# Nanobody replacements against a putative transcriptional regulator

Target, a putative transcriptional regulator: MGSYFVYDQIKKEELIRSLTDQLTVLRTKAEVSQEQLALVIGISRQTYSTIETKKKQMSWQIYMALILYFNSNEKTKKLLHTIVEVPDGIKD

Starting nanobody, numbered sequentially like the target: QVQLQESGGGLVQAGGSLRLSCAASGSNISNLFVGWYRQAPGKQREFVAISLGGLTLYAGSVKGRFTISRDNAKNTVYLQMNSLEPEDTAVYYCNVLQQDDEYWGQGTQVTVSA

Computed backbone of the complex, before any changes:
């Protein structure tokens, strides 16, 4: 079925674009393959690849899952925070 | 394919506690990305708490007061809300990401009176 809610797409699209531009760098720093990262966040590798190669825009839920992953990984946490604002306020 | 039903909302005085439940059917959600979001009238929907594989992230406004947890035997996700404030008044929604599809519940109203 379709969406039940109206989203503020402008800000979400800006954050998604910022994260997408650095996805390959973040994933490489985390030392995981596209397949491994896709599996962890619950999408197909093909979907992940279309997102990382900018053929399709990720959904907001995929964005939040990726932020959770990269923010929880010490190898990527600092870089992530230079790319997007993580909304949790105070880190650890 | 996944159906989500929130419950546990209601009217509570400031300083009180509520526990929201999100019962899932149609598929097991134990290892899936799940989240709680909320929307107050006239405001944007905002994330509250998200969880994936034991990892959690909380919005700054609820950190230390709210806890997301799971009961895998009941295929249910919880949001324990303590020290509630009037600003927590909103409709709360749970969300699951499974195999490229996003699933949402219908929401449960939480109203915190002064």
């Amino acid at each position: 079925m379709g969406s039940y809610f109206v989203y503020d797409q402008i800000k979400k699209e800006e954050l998604i674009r910022s994260l997408t531009d650095q996805l390959t760098v973040l994933r490489t720093k985390a030392e995981v393959s596209q397949e491994q990262l896709a599996l962890v966040i619950g999408i197909s590798r093909q979907t992940y690849s279309t997102i990382e190669t900018k053929k399709k825009q990720m959904s907001w839920q995929i964005y939040m899952a990726l932020i959770l992953y990269f923010n929880s990984n010490e190898k990527t946490k600092k870089l992530l925070h230079t790319i997007v604002e993580v909304p949790d306020g105070i880190k650890d | 394919q996944v159906q989500l039903q929130e419950s546990g909302g209601g009217l509570v005085q400031a300083g009180g506690s509520l526990r929201l439940s999100c019962a899932a059917s149609g598929s097991n959600i134990s290892n899936l990305f799940v989240g709680w979001y909320r929307q107050a009238p006239g405001k944007q929907r905002e994330f509250v708490a998200i969880s994936l594989g034991g990892l959690t992230l909380y919005a700054g406004s609820v950190k230390g007061r709210f806890t997301i947890s799971r009961d895998n035997a009941k295929n249910t996700v919880y949001l324990q809300m303590n020290s509630l404030e009037p600003e927590d008044t909103a409709v709360y929604y749970c969300n699951v990401l499974q195999q490229d599809d996003e699933y949402w519940g219908q929401g449960t109203q939480v109203t915190v009176s002064a």

The structures and binding effects described here, however plausible, are computed predictions and have not been measured.

## L52->M/D100->Y

The binder's L52, in CDR2, rests against target V40, I41 and L68. Its D100, in CDR3, touches target I43 and hydrogen-bonds to T47 and to both the side chain and backbone of S44.

The L52->M/D100->Y variant is predicted to underperform the starting nanobody, which remains the working design. No reliable complex emerges. A bulky tyrosine may fit poorly where a small carboxylate sat, but the methionine could also be responsible.

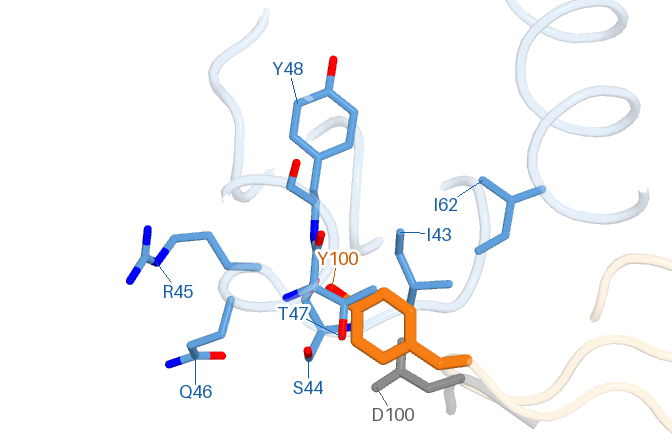
D100->Y overlaid on the earlier pose near target I43, S44 and T47, with the old side chain gray, the new one orange and target residues blue. The close-ups each come from a single predicted structure, whose polar contacts are dashed; the text counts only contacts that most of the models share.

## Y58->W

Y58, in the binder's CDR2, only grazes the target loop at P87 and D88.

The predicted effect on affinity is detrimental, and the tyrosine stays. The variant cannot be placed with confidence, and such marginal contacts do not explain why.

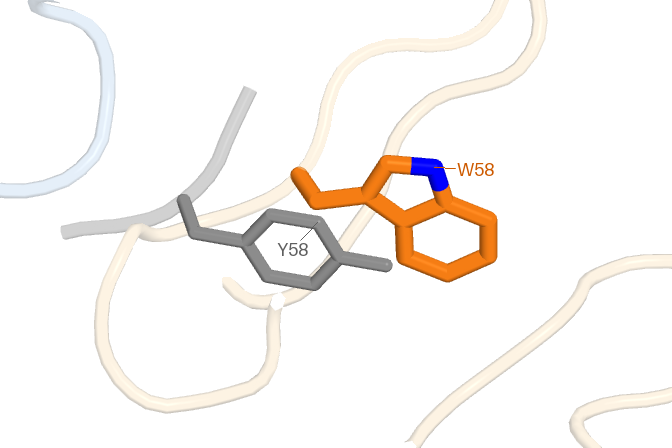
Y58->W, with no target residue close enough to be drawn.

## L97->G/D100->N

The binder's L97, in CDR3, lies against target I43 and I62, while D100 holds S44 and T47.

According to the prediction, the pair makes the binder about as good as before at holding the target, and neither is kept. The pose shifts, however. G97 just brushes Q61, and N100 touches I62 and bonds to the backbone of target Q57 and S59. Binder Q99 and E102 lose their bonds to G42 and S59, while framework E46 and F47 reach target Y4 and F5. The new contacts may offset the lost ones.

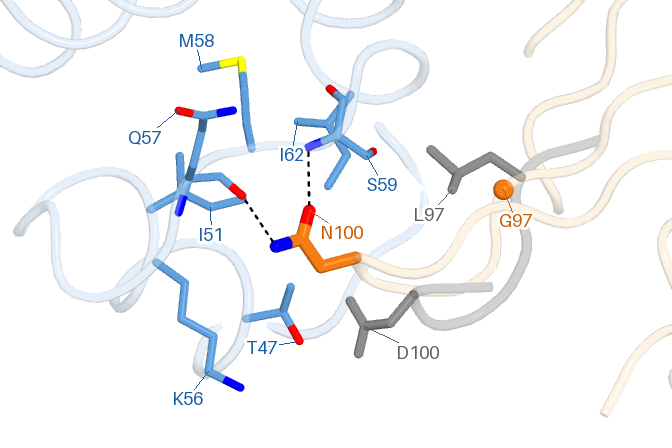
L97->G/D100->N, with target Q57, S59 and I62.

## S51->R/D100->N

S51, in the binder's CDR2, makes only glancing contact with target L68, and D100 again starts from its bonds to S44 and T47.

With this pair, the binder likely ranks below the working design, which stands. There is no trustworthy pose. Asparagine keeps aspartate's shape but drops its charge, which could weaken those bonds, though this design cannot separate that from the arginine's effect.

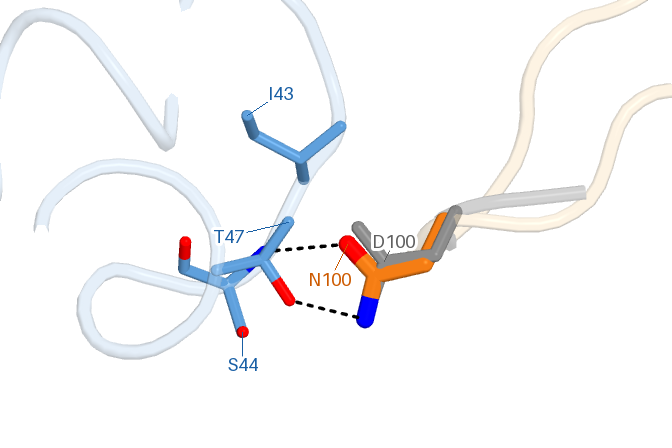
D100->N, with target I43, S44 and T47.

## E102->Q

The binder's E102, in CDR3, hydrogen-bonds to target S59 and leans on Q61.

In the model, E102->Q underperforms the working design and is dropped. Its position on the target is uncertain. Since glutamine is almost the same size, the likely loss is the negative charge, which makes a carboxylate a stronger hydrogen-bond acceptor than an amide.

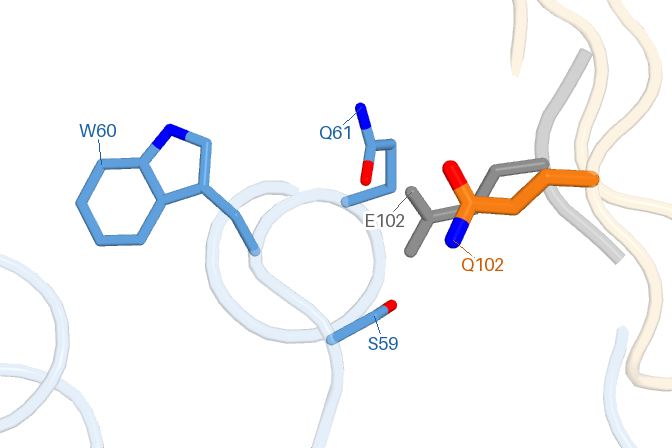
E102->Q, with target S59, W60 and Q61.

## D100->R

This replacement reverses the charge of the binder residue that touches target I43 and bonds to S44 and T47.

Essentially no effect on affinity is expected, and aspartate stays. R100 lies against T47 without the hydrogen bonds and comes near the like charge of target K56, while binder Q44 leaves target D8. The contacts do not explain this tolerance, but the aspartate's bonds appear dispensable in this setting.

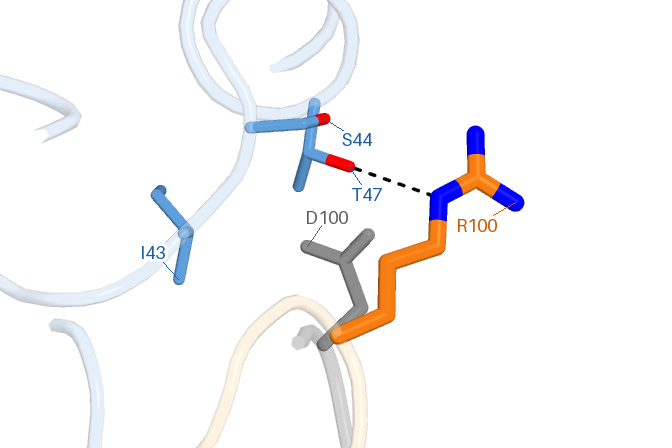
D100->R, with target I43, S44 and T47.

## L57->K/D100->N

L57, in the binder's CDR2, sits at the fringe of target I67, L68 and N71. D100 is the partner of S44 and T47.

The prediction has this pair making the binder far worse at holding the target, so it is discarded. No dependable pose is found. Lysine may be unwelcome beside a largely hydrophobic stretch of helix, but the asparagine could share the blame.

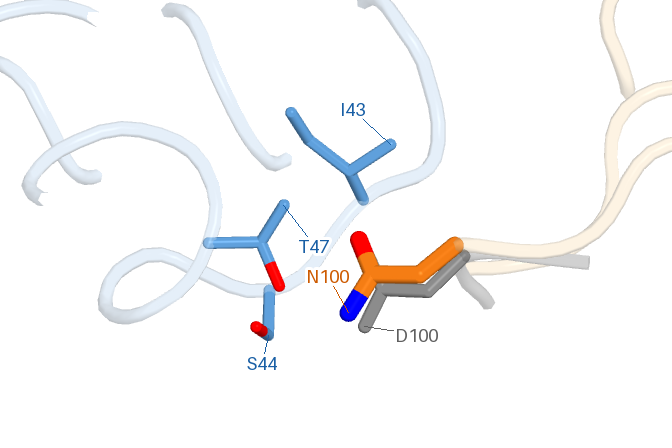
D100->N superimposed on the earlier pose, with target I43, S44 and T47.

## T56->W/E102->D

The binder's T56, in CDR2, skims target L68, while E102 contacts S59 and Q61.

With these replacements, the binder likely ranks alongside the working design, which is unchanged. W56 still only skims L68. D102 keeps the Q61 contact but loses the S59 bond. Taken with the glutamine result, this suggests that the charge at 102 matters more than that particular bond.

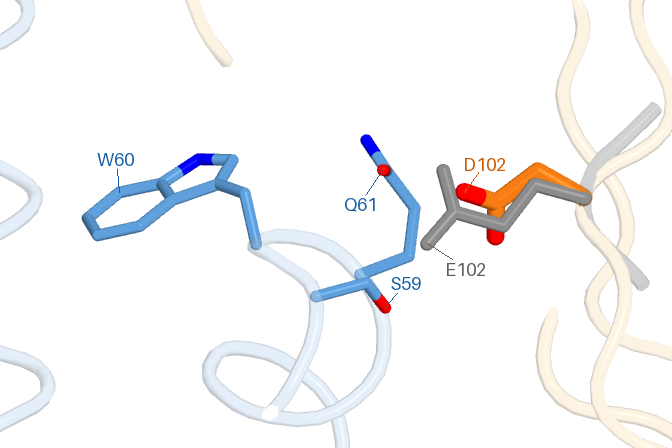
E102->D, with target S59, W60 and Q61.

## L55->K/L97->I

The binder's L55, in CDR2, lies on target L68 and S72, and L97 meets I43 and I62.

The L55->K/L97->I variant is predicted to outperform the working design and takes its place. K55 retains only S72, while I97 contacts G42, Q61 and I62. Binder D100 gains a backbone-to-backbone bond with G42, and L52 leaves I41. Isoleucine's branch near the backbone may seat CDR3 better, and lysine may suit a polar edge, but neither can be credited alone.

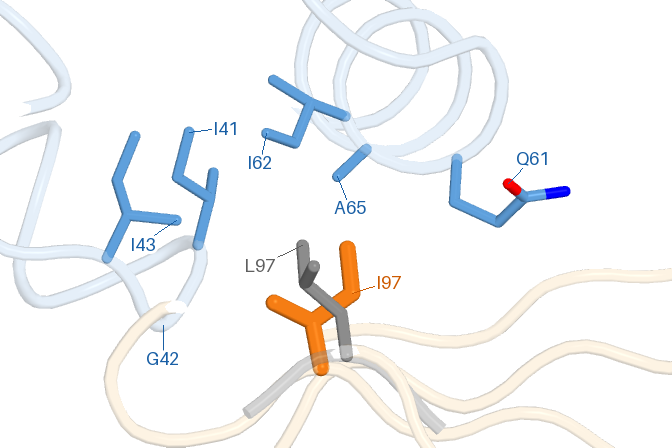
L97->I, with target G42, I43, Q61 and I62.

## I97->L/D100->T

Binder I97 now sits against target G42, Q61 and I62. D100 touches I43 and bonds to G42, S44 and T47.

The computed effect on affinity is strongly detrimental, and I97 and D100 both stay. The complex is no longer well defined. Undoing the isoleucine while putting a neutral, branched residue at 100 may unsettle CDR3 at both places.

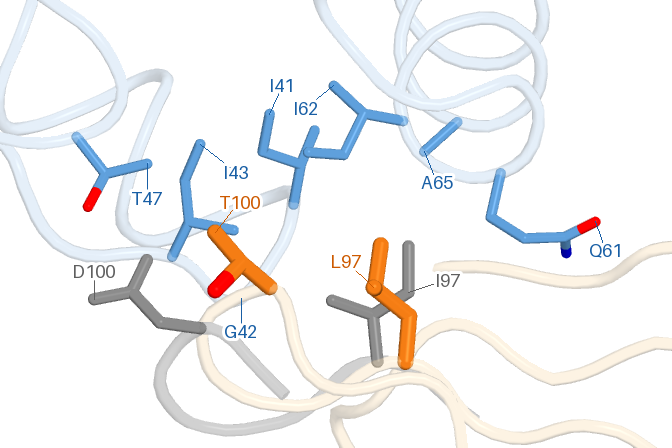
I97->L/D100->T, with target G42, I43, T47, Q61 and I62.

## D100->F

Here D100 changes alone, from its position against the target's G42 to S44 loop and T47.

By the prediction, phenylalanine makes the binder much worse at holding the target, and it is rejected. No convincing pose remains. A rigid, nonpolar ring probably suits this polar site poorly, consistent with the tyrosine design. Size alone seems an unlikely cause, since flexible arginine was tolerated earlier.

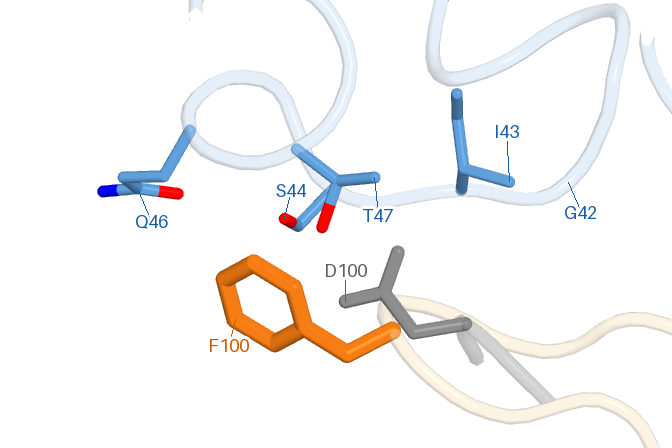
D100->F, with target G42, I43, S44 and T47.

## Q98->H

Q98, in the binder's CDR3, has only a faint contact with target G42.

With Q98->H, the binder likely ranks above the working design, and histidine is carried forward. H98 touches G42 just as lightly, so the contacts do not account for the gain. An effect on the loop's conformation is possible.

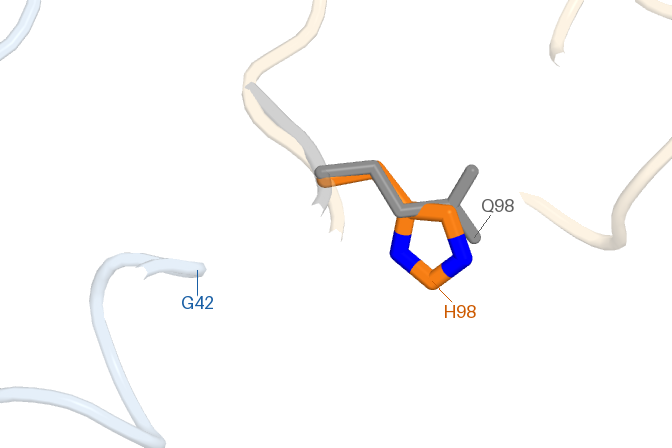
Q98->H, with target G42.

## L52->K

In the working design, binder L52 rests on the target's V40 and L68.

The L52->K variant is predicted to outperform it by a wide margin and becomes the working design. K52 itself hardly meets either residue. Instead, binder F33 leaves M64 and picks up V40, I41 and L68, while binder L57 loses P87. The benefit is probably indirect, with the flexible lysine making room for the aromatic ring on this hydrophobic patch.

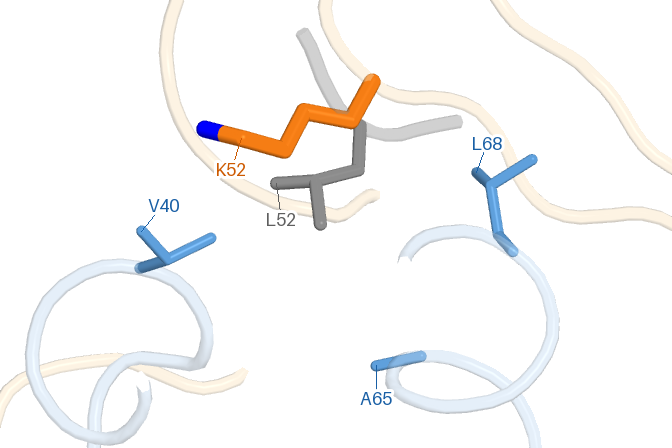
L52->K, with target V40, A65 and L68.

## F33->R

The binder's F33, in CDR1, is nestled among target V40, I41, A65 and L68.

The expected effect on affinity is severely detrimental, so phenylalanine stays. The variant has no credible placement. Arginine would bring a charge into a nonpolar patch with nothing to pair it with, which supports a central role for the ring.

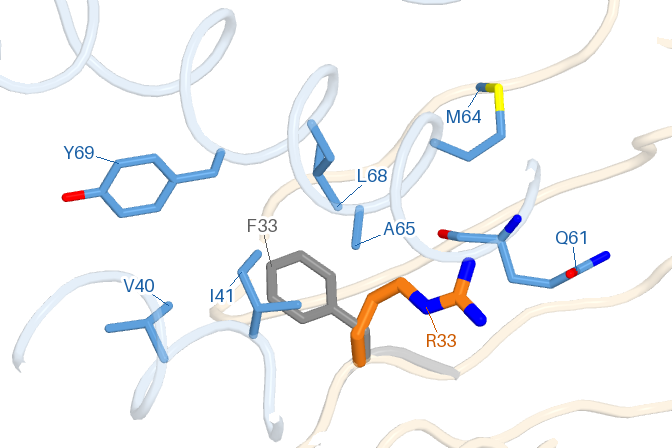
F33->R overlaid on the earlier pose, with target V40, I41, A65 and L68.

## Y58->F/I97->V

Binder Y58 is at the margin of target P87 and D88, while I97 now reaches I41, G42, Q61 and I62.

According to the prediction, this pair leaves the binder about equally able to hold the target, and it is not adopted. F58 meets target G89, and V97 retains only I62. A smaller branched side chain may suffice at 97, unless the phenylalanine is compensating for it.

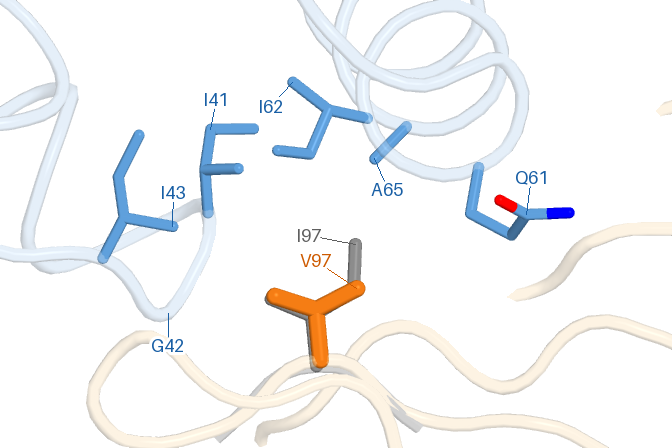
I97->V, with target I41, G42, Q61 and I62.

## K55->R/T56->A

The binder's K55 lies against target S72, and its neighbor T56 grazes L68.

With this pair, the binder likely ranks level with the working design, which is retained. R55 keeps S72, A56 brushes L68, G89 and I90, and binder I97 loses I41. Either basic residue seems acceptable at 55, and 56 looks peripheral, having accommodated both tryptophan and alanine.

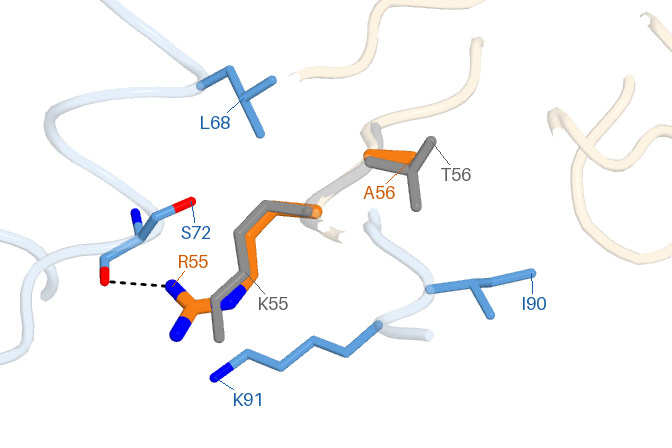
K55->R/T56->A, with target L68, S72, I90 and K91.

## S51->R

This time binder S51, still only just in contact with target L68, changes alone.

The variant's predicted binding parallels the working design, and serine stays. R51 remains marginal. Binder K55 gains a salt bridge with target D92, and T56 and Y58 engage K91, to no net benefit, perhaps because the target's terminus is mobile. The earlier loss with S51->R/D100->N may thus reflect the asparagine, although the background has since changed.

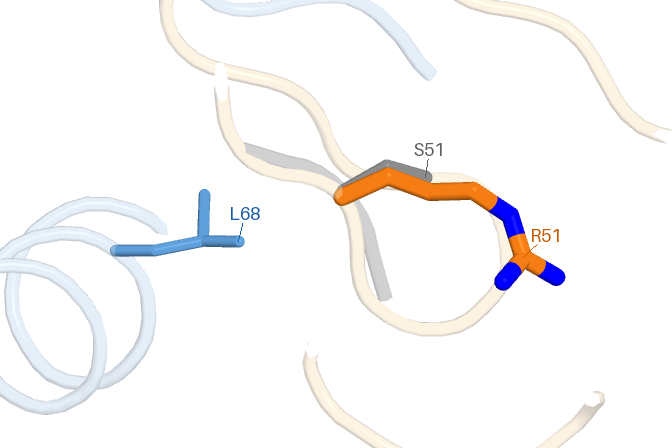
S51->R, with target L68.

## N95->R

N95, at the base of the binder's CDR3, sits against target Q61.

The modelled effect on affinity is heavily detrimental, and asparagine is kept. No pose can be assigned with confidence. Binder Y37, I97, E102 and W104 already surround Q61, so there is probably little room for a long, charged side chain.

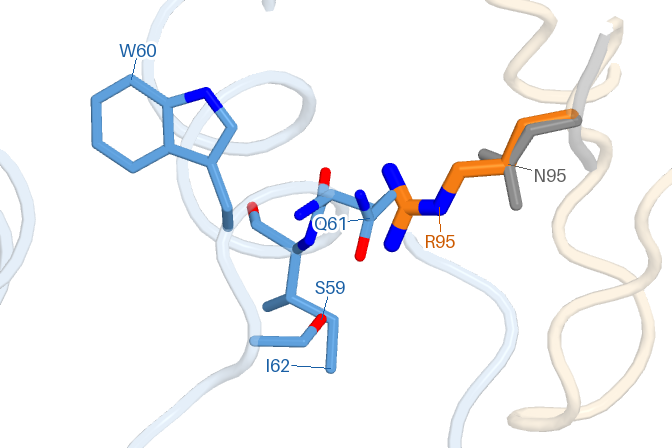
N95->R superimposed on the earlier pose, with target S59, W60, Q61 and I62.

## L57->W/D100->S

Binder L57 now contacts target I67 and V86, and D100 bonds to G42, S44 and T47.

The prediction is that this pair makes the binder far worse at holding the target, and the working design stands. Without a reliable pose, the cause is open. Tryptophan may be too large for the leucine's place, and serine may be too short to reproduce the aspartate's bonds.

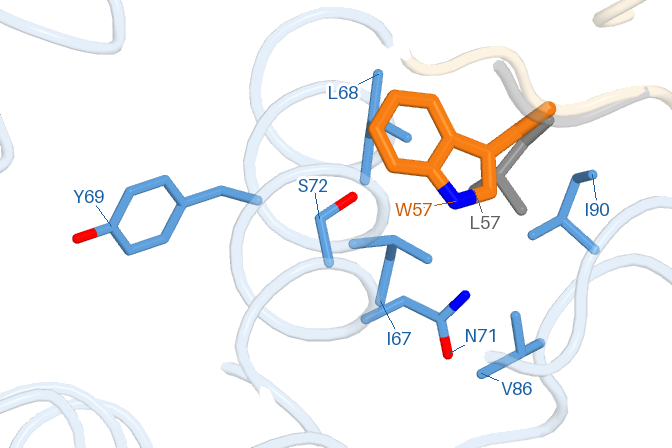
L57->W overlaid on the earlier pose, with target I67, L68, N71 and V86.

## The final design and what the target favors

The best design carries L52->K/L55->K/L97->I/Q98->H. It is predicted to bind far better than the starting nanobody, with a confidently modelled interface.

Final sequence: QVQLQESGGGLVQAGGSLRLSCAASGSNISNLFVGWYRQAPGKQREFVAISKGGKTLYAGSVKGRFTISRDNAKNTVYLQMNSLEPEDTAVYYCNVIHQDDEYWGQGTQVTVSA

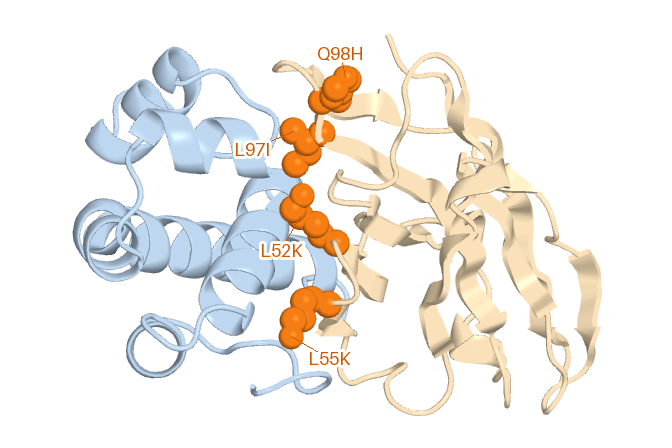
The final complex, with the target pale blue, the binder pale orange and the side chains that differ from the start as orange spheres.

The predictions favor nonpolar side chains over the target's helical patch of V40, I41, M64, A65, I67 and L68. Binder F33 is central, with F47, I50 and L57 covering the adjoining surface. At the rim they favor lysine at 52, apparently to make way for F33, and accept lysine or arginine at 55.

In CDR3, they favor a branched hydrophobic residue at 97 against target I62, histidine at 98 for reasons the contacts leave unclear, and a compact residue at 95 and an acid at 102 beside Q61. The backbone of 99 and 100 pairs with target G42. Aspartate at 100 fits S44 and T47 and is the safest choice, although arginine, and asparagine in a shifted pose, were tolerated early on.

The replacements to avoid, on these predictions, are arginine at 33 or 95, an aromatic ring at 100, tryptophan at 58 and glutamine at 102. Lysine and tryptophan at 57 are also suspect, though each was tried only together with a change at 100.